# Fitting a minibinder to an archaeal cofactor biosynthesis protein

A phenylalanine near the target's C terminus, set between a glycine and a leucine on a helix, marked the binding site, which also took in nearby loops. The target was a dinitrogenase iron-molybdenum cofactor biosynthesis protein from a Micrarchaeota archaeon, possibly a single domain of it. Every structure and binding effect here, however plausible, was computed rather than measured.

Target sequence: MKAIVPSQTPSMDSKLSPVFGRCPYFMLVEIEGGKVVGNTAVPNEAANQQGGAGVAAAQAAHDQGATTLIAGTVGPKAFSALESFGIEVYDSTSGTVQENVDAFLQGKLPKANPGSHAGFLKK

Starting binder, 87 residues: SDEELEEALKELLNFLIKLIKNKKKLKKFLKNFDPDIDVSKAKSDSDFIKLLKRMVKKLRKKAKKVDKNERKAVVLDFKDQIEDFFN

The two are predicted to dock like this:
Amino acid sequence: MKAIVPSQTPSMDSKLSPVFGRCPYFMLVEIEGGKVVGNTAVPNEAANQQGGAGVAAAQAAHDQGATTLIAGTVGPKAFSALESFGIEVYDSTSGTVQENVDAFLQGKLPKANPGSHAGFLKK
Amino acid sequence: SDEELEEALKELLNFLIKLIKNKKKLKKFLKNFDPDIDVSKAKSDSDFIKLLKRMVKKLRKKAKKVDKNERKAVVLDFKDQIEDFFN
């Protein structure tokens, strides 16, 4: 399976980007037998787009063959696009890309829901 | 830069103020994105401007928690979410 993770820098040691559609990089993490077997970083071409960045980023995730997104905030239209592509969304936690992938593999990350942005401004 | 963040926040507030023409939808938006903001007593344009300024202040705090190079992106992502909500 392939996970995609918004990252601030092109490294597994990076903090996650707090945003999906306009993050500077995506880490693509290949997982086999419950462990990471490869990773690459790609720049997010949607980051400077005039509008529609969330849907464009969802399309890019699909084009990269991702089946799982680990992210903080995902807007409703982007979430709908990810769902239509069969990409499951999991809520990220604090820490690095590596730490979030490890938490995902341990079953510690909750699956996101379309309405789960209610706390966007709270914290 | 912090100058870029403040410019983006100012532009966002101006954009949000234009949405006051649809107060019912704006109330729904505020409830979804900030559960701590009480919209029940907002009636006038001035009431909504106060609520929108509070929301922008919270967004500034959230943006300042990330690395300086991502702060503008946090504001632009939020504006993208608003545009999606109203379209």

Each candidate was made from the template, the best design so far, and compared with it.

## 1. E70T+V74N

Predicted verdict on E70T+V74N: a severely impaired binder. Binder Glu70 had lain against the target's Gln8, Ser17 and Pro24, hydrogen-bonding to the serine, while binder Val74 grazed target Pro18 and Val19. The candidate could not be placed confidently, so neither change could be singled out.

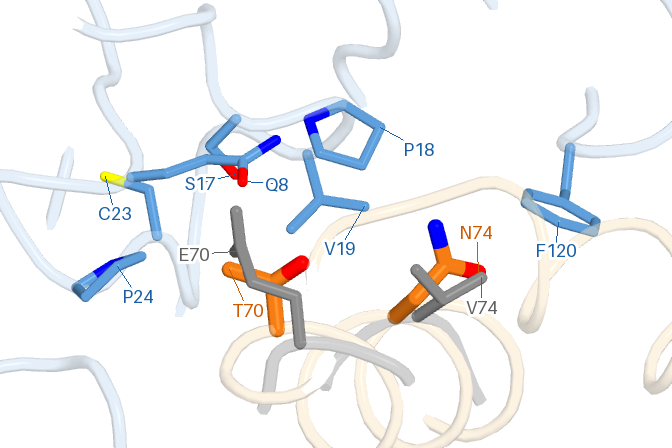
E70T+V74N near target Gln8, Ser17, Pro18 and Val19, with old side chains gray, new ones orange and target residues blue. In every panel, a dashed line is a polar contact in that particular model; the text goes by what most predictions agree on, which may be fewer bonds.

## 2. F33Q+M55Q+D77Q

The predicted binding of F33Q+M55Q+D77Q paralleled the template's. Binder position 33 traded packing on target His117 and Phe120 for additional backbone hydrogen bonding, and Gln55 largely withdrew from target Leu121. Gln77 reached the target's Phe120 and Phe20 backbone. Gains may have offset losses; the template stayed.

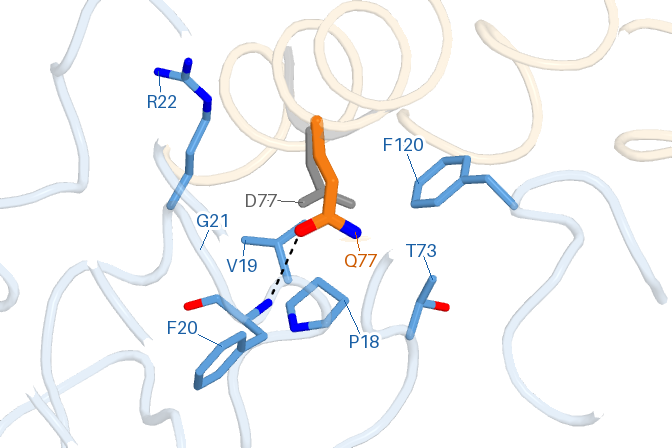
D77Q beside target Val19, Phe20 and Phe120.

## 3. K58Y+D67A

With K58Y+D67A, the binder was expected to bind much as before. Both positions were peripheral before and after, 58 brushing target Leu121 and 67 target Gln8, which probably explained the indifference. Neither change was kept.

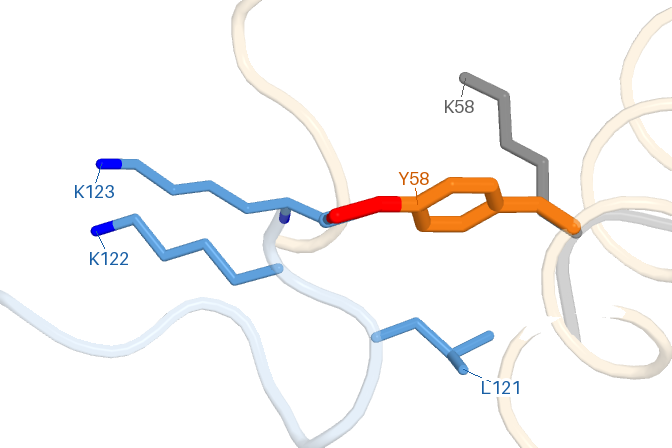
K58Y near target Leu121 and Lys123.

## 4. V66E+E70M+Q81W

V66E+E70M+Q81W was a large predicted improvement and became the template. On the binder's fourth helix, Gln81 had only skimmed target Gly75, whereas tryptophan packed against Pro76, His117 and Phe120. Met70 gave up the hydrogen bond to target Ser17 but added Pro18, which binder position 66 still touched. Greater nonpolar burial plausibly helped, though the changes' shares were unresolved.

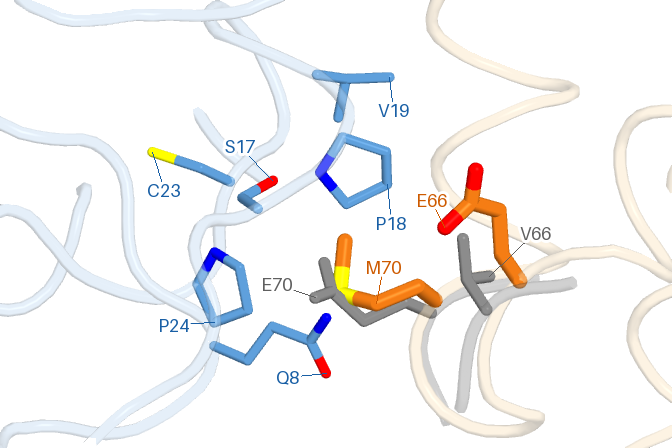
E70M and V66E around target Gln8, Pro18 and Pro24.

## 5. A73H+W81F

A73H+W81F was predicted to bind less tightly than the template. Binder position 73 remained marginal, near target Val19 and Arg22. Phe81 kept target Phe120 but left Pro76 and His117 for Thr73 through Gly75. The smaller ring may have filled this space less well, although the histidine could also have mattered.

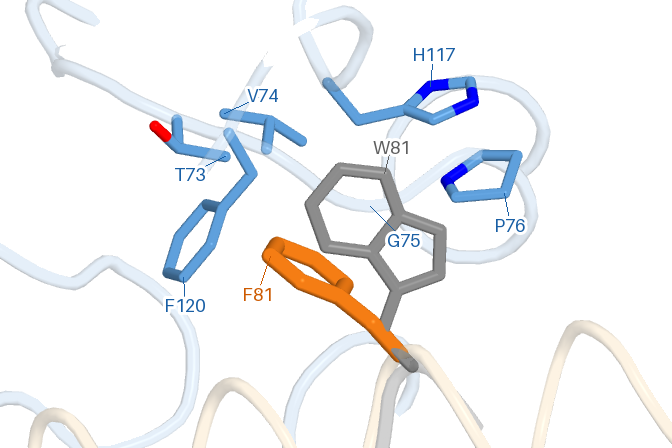
W81F among target Thr73, Pro76, His117 and Phe120.

## 6. D77N

It seemed from the prediction that D77N bound more strongly, and it was carried forward. Like the aspartate, binder Asn77 rested on target Val19, so its own contacts did not explain the gain. Elsewhere, binder Asn32 gained hydrogen bonds to target His117 and Gly119, and Phe33 settled against His117.

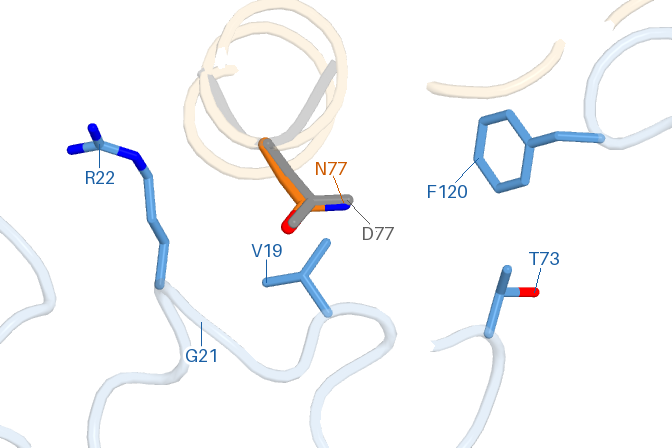
D77N beside target Val19, Gly21 and Arg22.

## 7. F33T+D36F+L76N

Predicted verdict on F33T+D36F+L76N: a much poorer binder. Binder Thr33 preserved the backbone hydrogen bonds but lost the ring's packing on target His117 and Phe120. Asn76 scarcely reached target Arg22, against which leucine had lain, and Phe36 found no lasting partner. Lost packing in separate places was a likely cause.

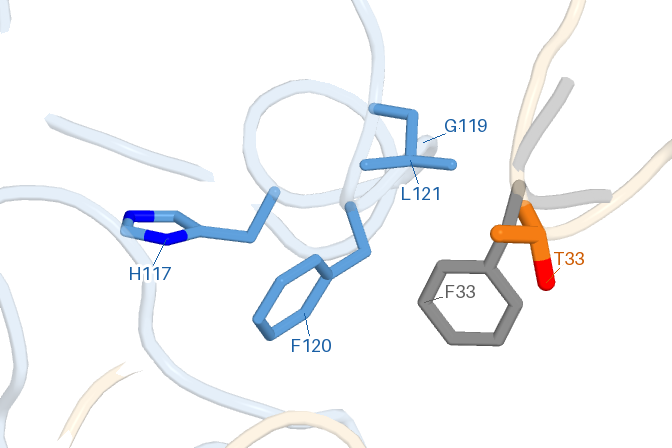
F33T near target His117, Phe120 and Leu121.

## 8. L59M+N77D

In predicted binding, L59M+N77D underperformed the template. Binder Met59 added target Phe120 to its Leu121 contact, and position 77 stayed on target Val19. However, binder Asn32 and Phe33 lost target His117. This mirrored candidate 6, suggesting that the returning aspartate was responsible.

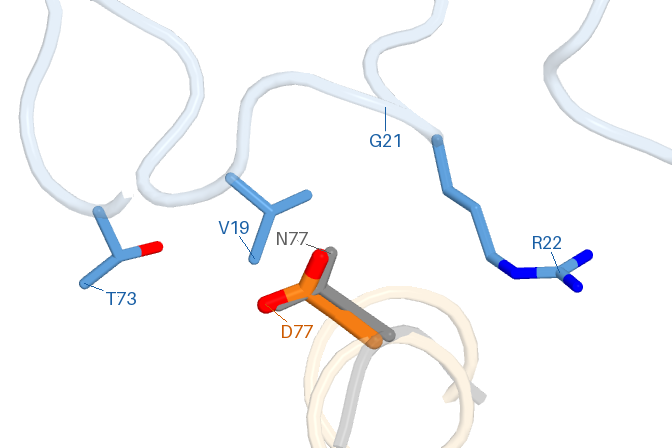
N77D beside target Val19 and Arg22.

## 9. E11D+F33T+M70Q

With E11D+F33T+M70Q, the binder was expected to hold the target far more loosely. Binder position 11 lay outside the interface. Thr33 again forfeited packing on target His117 and Phe120, while Gln70 hydrogen-bonded to target Ser17 but released Pro24. A polar bond apparently could not repay the nonpolar contact lost.

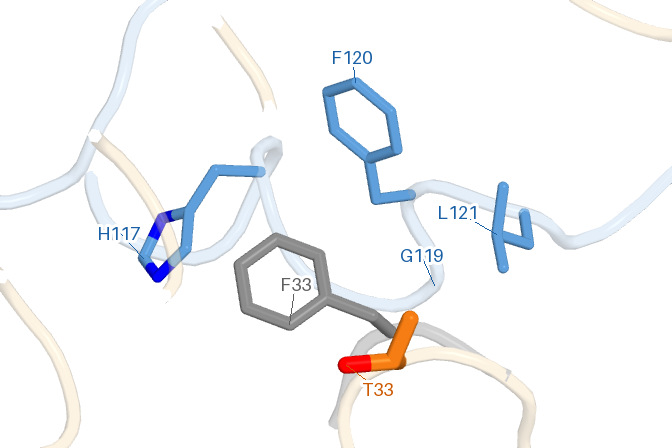
F33T beside target His117, Gly119 and Phe120.

## 10. P35E+F78V

P35E+F78V was a steep predicted regression. Binder loop residue Pro35 had rested on target Gly119 and Lys122; glutamate made no stable contact. Val78 touched target Phe120 but, unlike phenylalanine, fell short of Leu121. A looser loop and an underfilled hydrophobic patch could both have contributed.

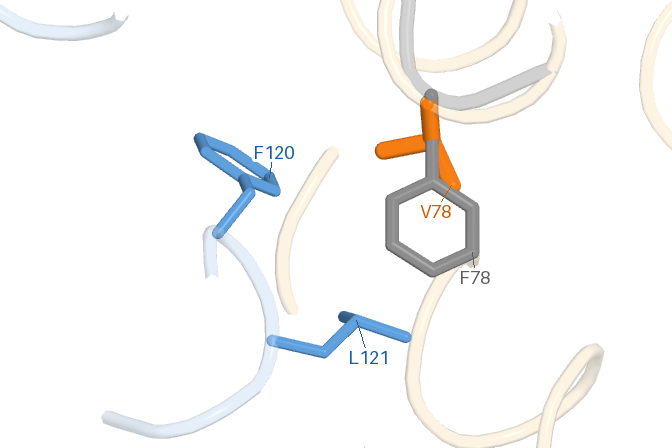
F78V facing target Phe120 and Leu121.

## 11. D34E+K58A+D80N

D34E+K58A+D80N was predicted to bind far less tightly, and no reliable arrangement of the complex emerged. In the template, binder Asp80 formed a salt bridge with target Arg22, Lys58 lay against target Leu121, and Asp34 was marginal. Neutral asparagine cannot form that bridge, making D80N a reasonable but unproven suspect.

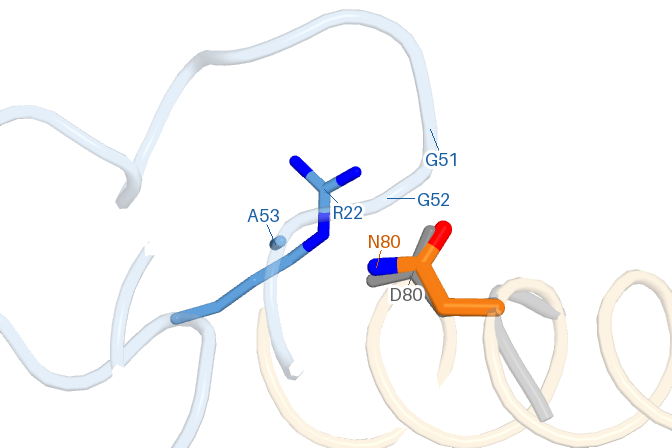
D80N near target Arg22, with the candidate laid onto the earlier design's pose.

## 12. L59R+E66D+V74N

L59R+E66D+V74N appeared to bind less strongly in the prediction, and in a different pose. Binder Arg59 left target Leu121 and only grazed Phe120. Asp66 lost target Pro18, and Asn74 lost valine's light contacts. Charged or polar groups may have suited these nonpolar surfaces poorly when shorter or differently shaped, but the shift clouded attribution.

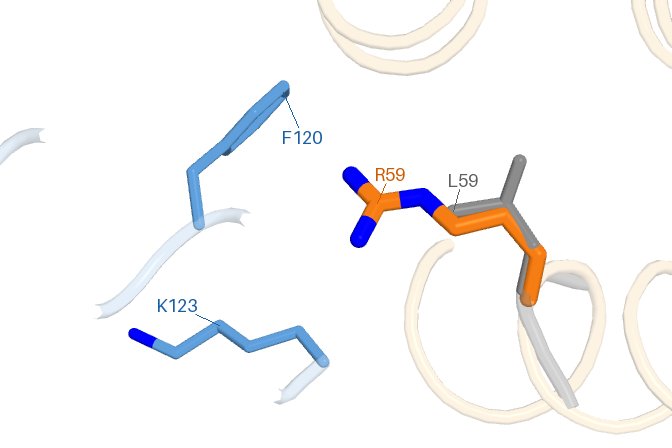
L59R near target Phe120 and Lys123, with the old binder laid onto the new pose.

## 13. K62L

Predicted verdict on K62L: an impaired binder. Lys62, on the binder's third helix, had both packed on target Phe120 and hydrogen-bonded to its backbone. Leucine kept the packing and touched target Lys123, but had no side-chain donor. That missing bond probably mattered, as may binder Phe33's lost packing on target Phe120 and Leu121.

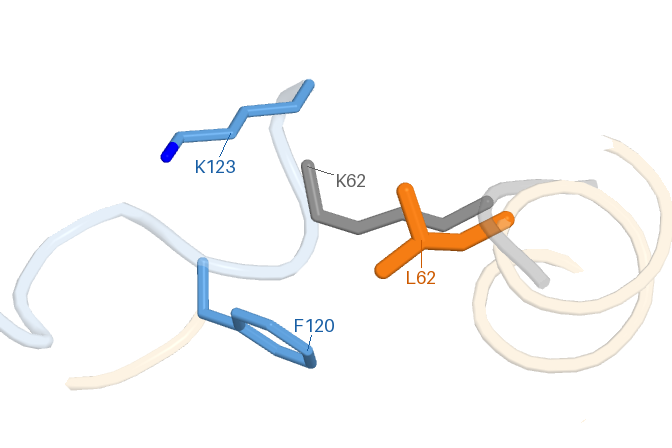
K62L beside target Phe120 and Lys123.

## 14. M55F+K58R+N77S

The modelled binding of M55F+K58R+N77S fell below the template's. Binder Phe55 stayed on target Leu121, Arg58 exchanged packing there for a hydrogen bond to its backbone, and Ser77 stayed on target Val19. These contacts explained little, though binder Phe33 again slipped off target Phe120 and Leu121.

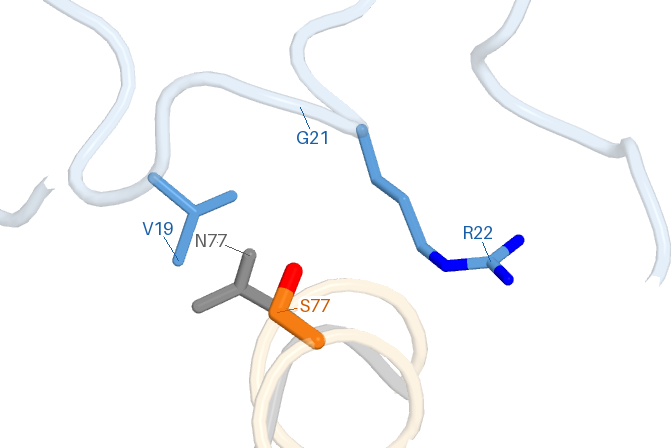
N77S beside target Val19, Gly21 and Arg22.

## 15. E66I

With E66I, the binder was expected to bind more loosely. Both side chains at this binder loop position packed on target Pro18, so added hydrophobicity bought no new partner. The cost may have been indirect, since binder Asn32 and Phe33 lost target His117.

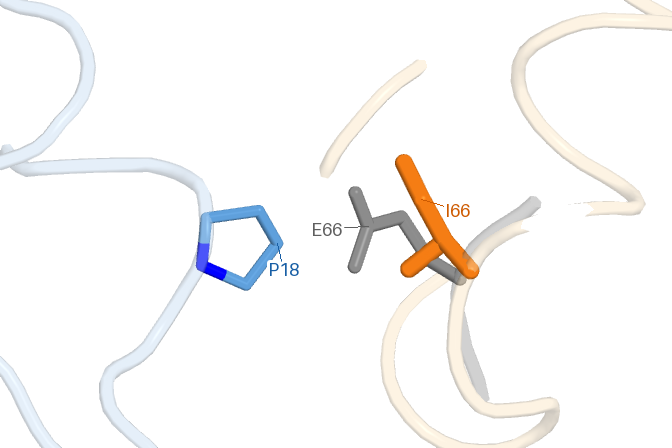
E66I against target Pro18.

## 16. F33E+L59V

F33E+L59V was a predicted regression. Binder Glu33 hydrogen-bonded to the target backbone at Phe120 and Leu121 but lost the ring's packing on His117 and Leu121. Val59 kept leucine's contact with target Leu121, so position 33 looked the likelier cause, although glutamine had been tolerated there in candidate 2.

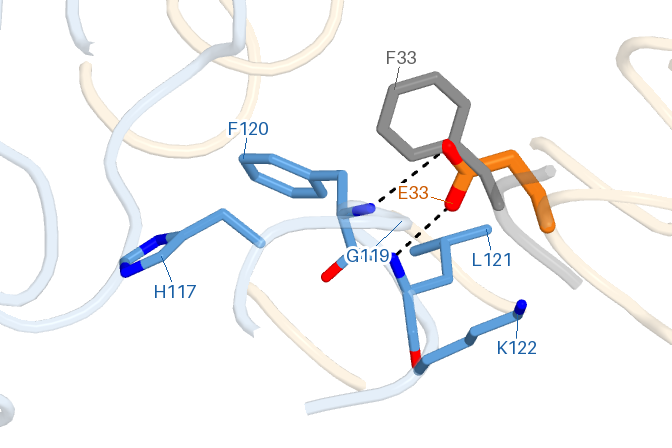
F33E near target His117, Phe120 and Leu121.

## 17. N77E+F85Y

N77E+F85Y was predicted to bind more tightly and became the template. Binder Glu77 retained target Val19 and added hydrogen bonds to the Gly21 and Arg22 backbone, while Phe33 moved from target Phe120 toward Pro76. Position 85 had no steady contact either way. Glutamate's reach, greater than aspartate's, plausibly let its carboxylate meet the loop's amides, though it was not tested alone.

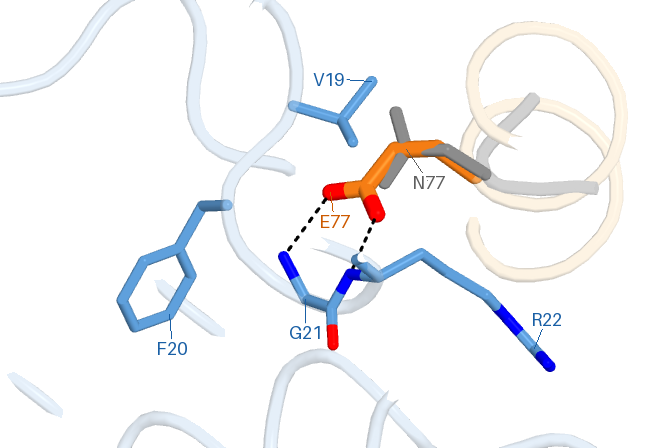
N77E along the target loop from Val19 to Arg22.

## 18. E66R+E83D

E66R+E83D seemed, by prediction, to bind less strongly. Binder Arg66 still lay on target Pro18, and Asp83 lost only a glancing touch on target Gly51. These contacts gave no clear reason, though binder Phe33 left target Pro76 and binder Lys65 lost its hydrogen bond to target Lys123.

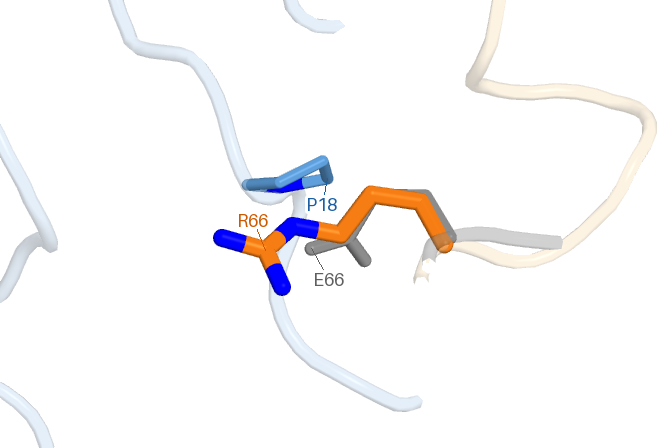
E66R against target Pro18.

## 19. F33L

Predicted verdict on F33L: a weaker binder. Binder Phe33 had packed on target Pro76 and His117. Leucine lost both, touching target Leu121 and making backbone hydrogen bonds instead. This single change suggested that a flat aromatic ring fitted better than a branched aliphatic chain.

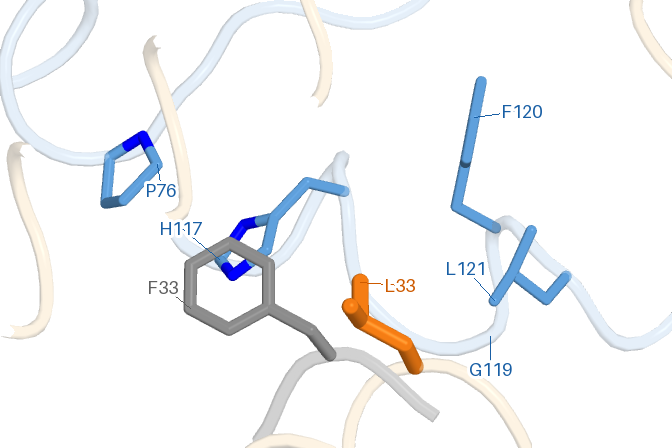
F33L among target Pro76, His117 and Leu121.

## The final design

Candidate 17 was the best overall, carrying V66E+E70M+D77E+Q81W+F85Y relative to the start. It was predicted to bind far better than the starting binder, with a confidently modelled interface.

Final sequence: SDEELEEALKELLNFLIKLIKNKKKLKKFLKNFDPDIDVSKAKSDSDFIKLLKRMVKKLRKKAKKEDKNMRKAVVLEFKDWIEDYFN

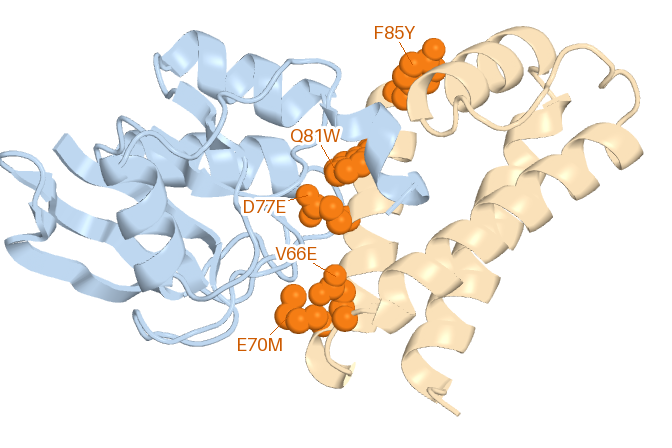
The whole final complex, with the target pale blue, the binder pale orange and side chains differing from the start as orange spheres.

## What this target wants

The predictions favored hydrophobic cover around the target's His117, Phe120 and Leu121. The binder supplied aromatic rings through Phe33, Phe78 and Trp81, supported by Met55, Leu59 and the loop's Pro35. Lys62 added both packing and a hydrogen bond to the target backbone.

Along the target loop from Pro18 to Pro24, they favored nonpolar packing from binder Met70, Val74 and Leu76, together with well-placed acids: Glu66 beside target Pro18, Glu77 reaching the backbone, and Asp80 pairing with target Arg22. Several of these preferences rested on combined changes and remained tentative.

The predictions argued against shrinking the aromatic residues, putting small polar side chains at binder positions 70, 74 or 76, returning to aspartate at 77, or neutralizing Asp80. Extra hydrophobicity was no general remedy either: both K62L and E66I weakened predicted binding on their own.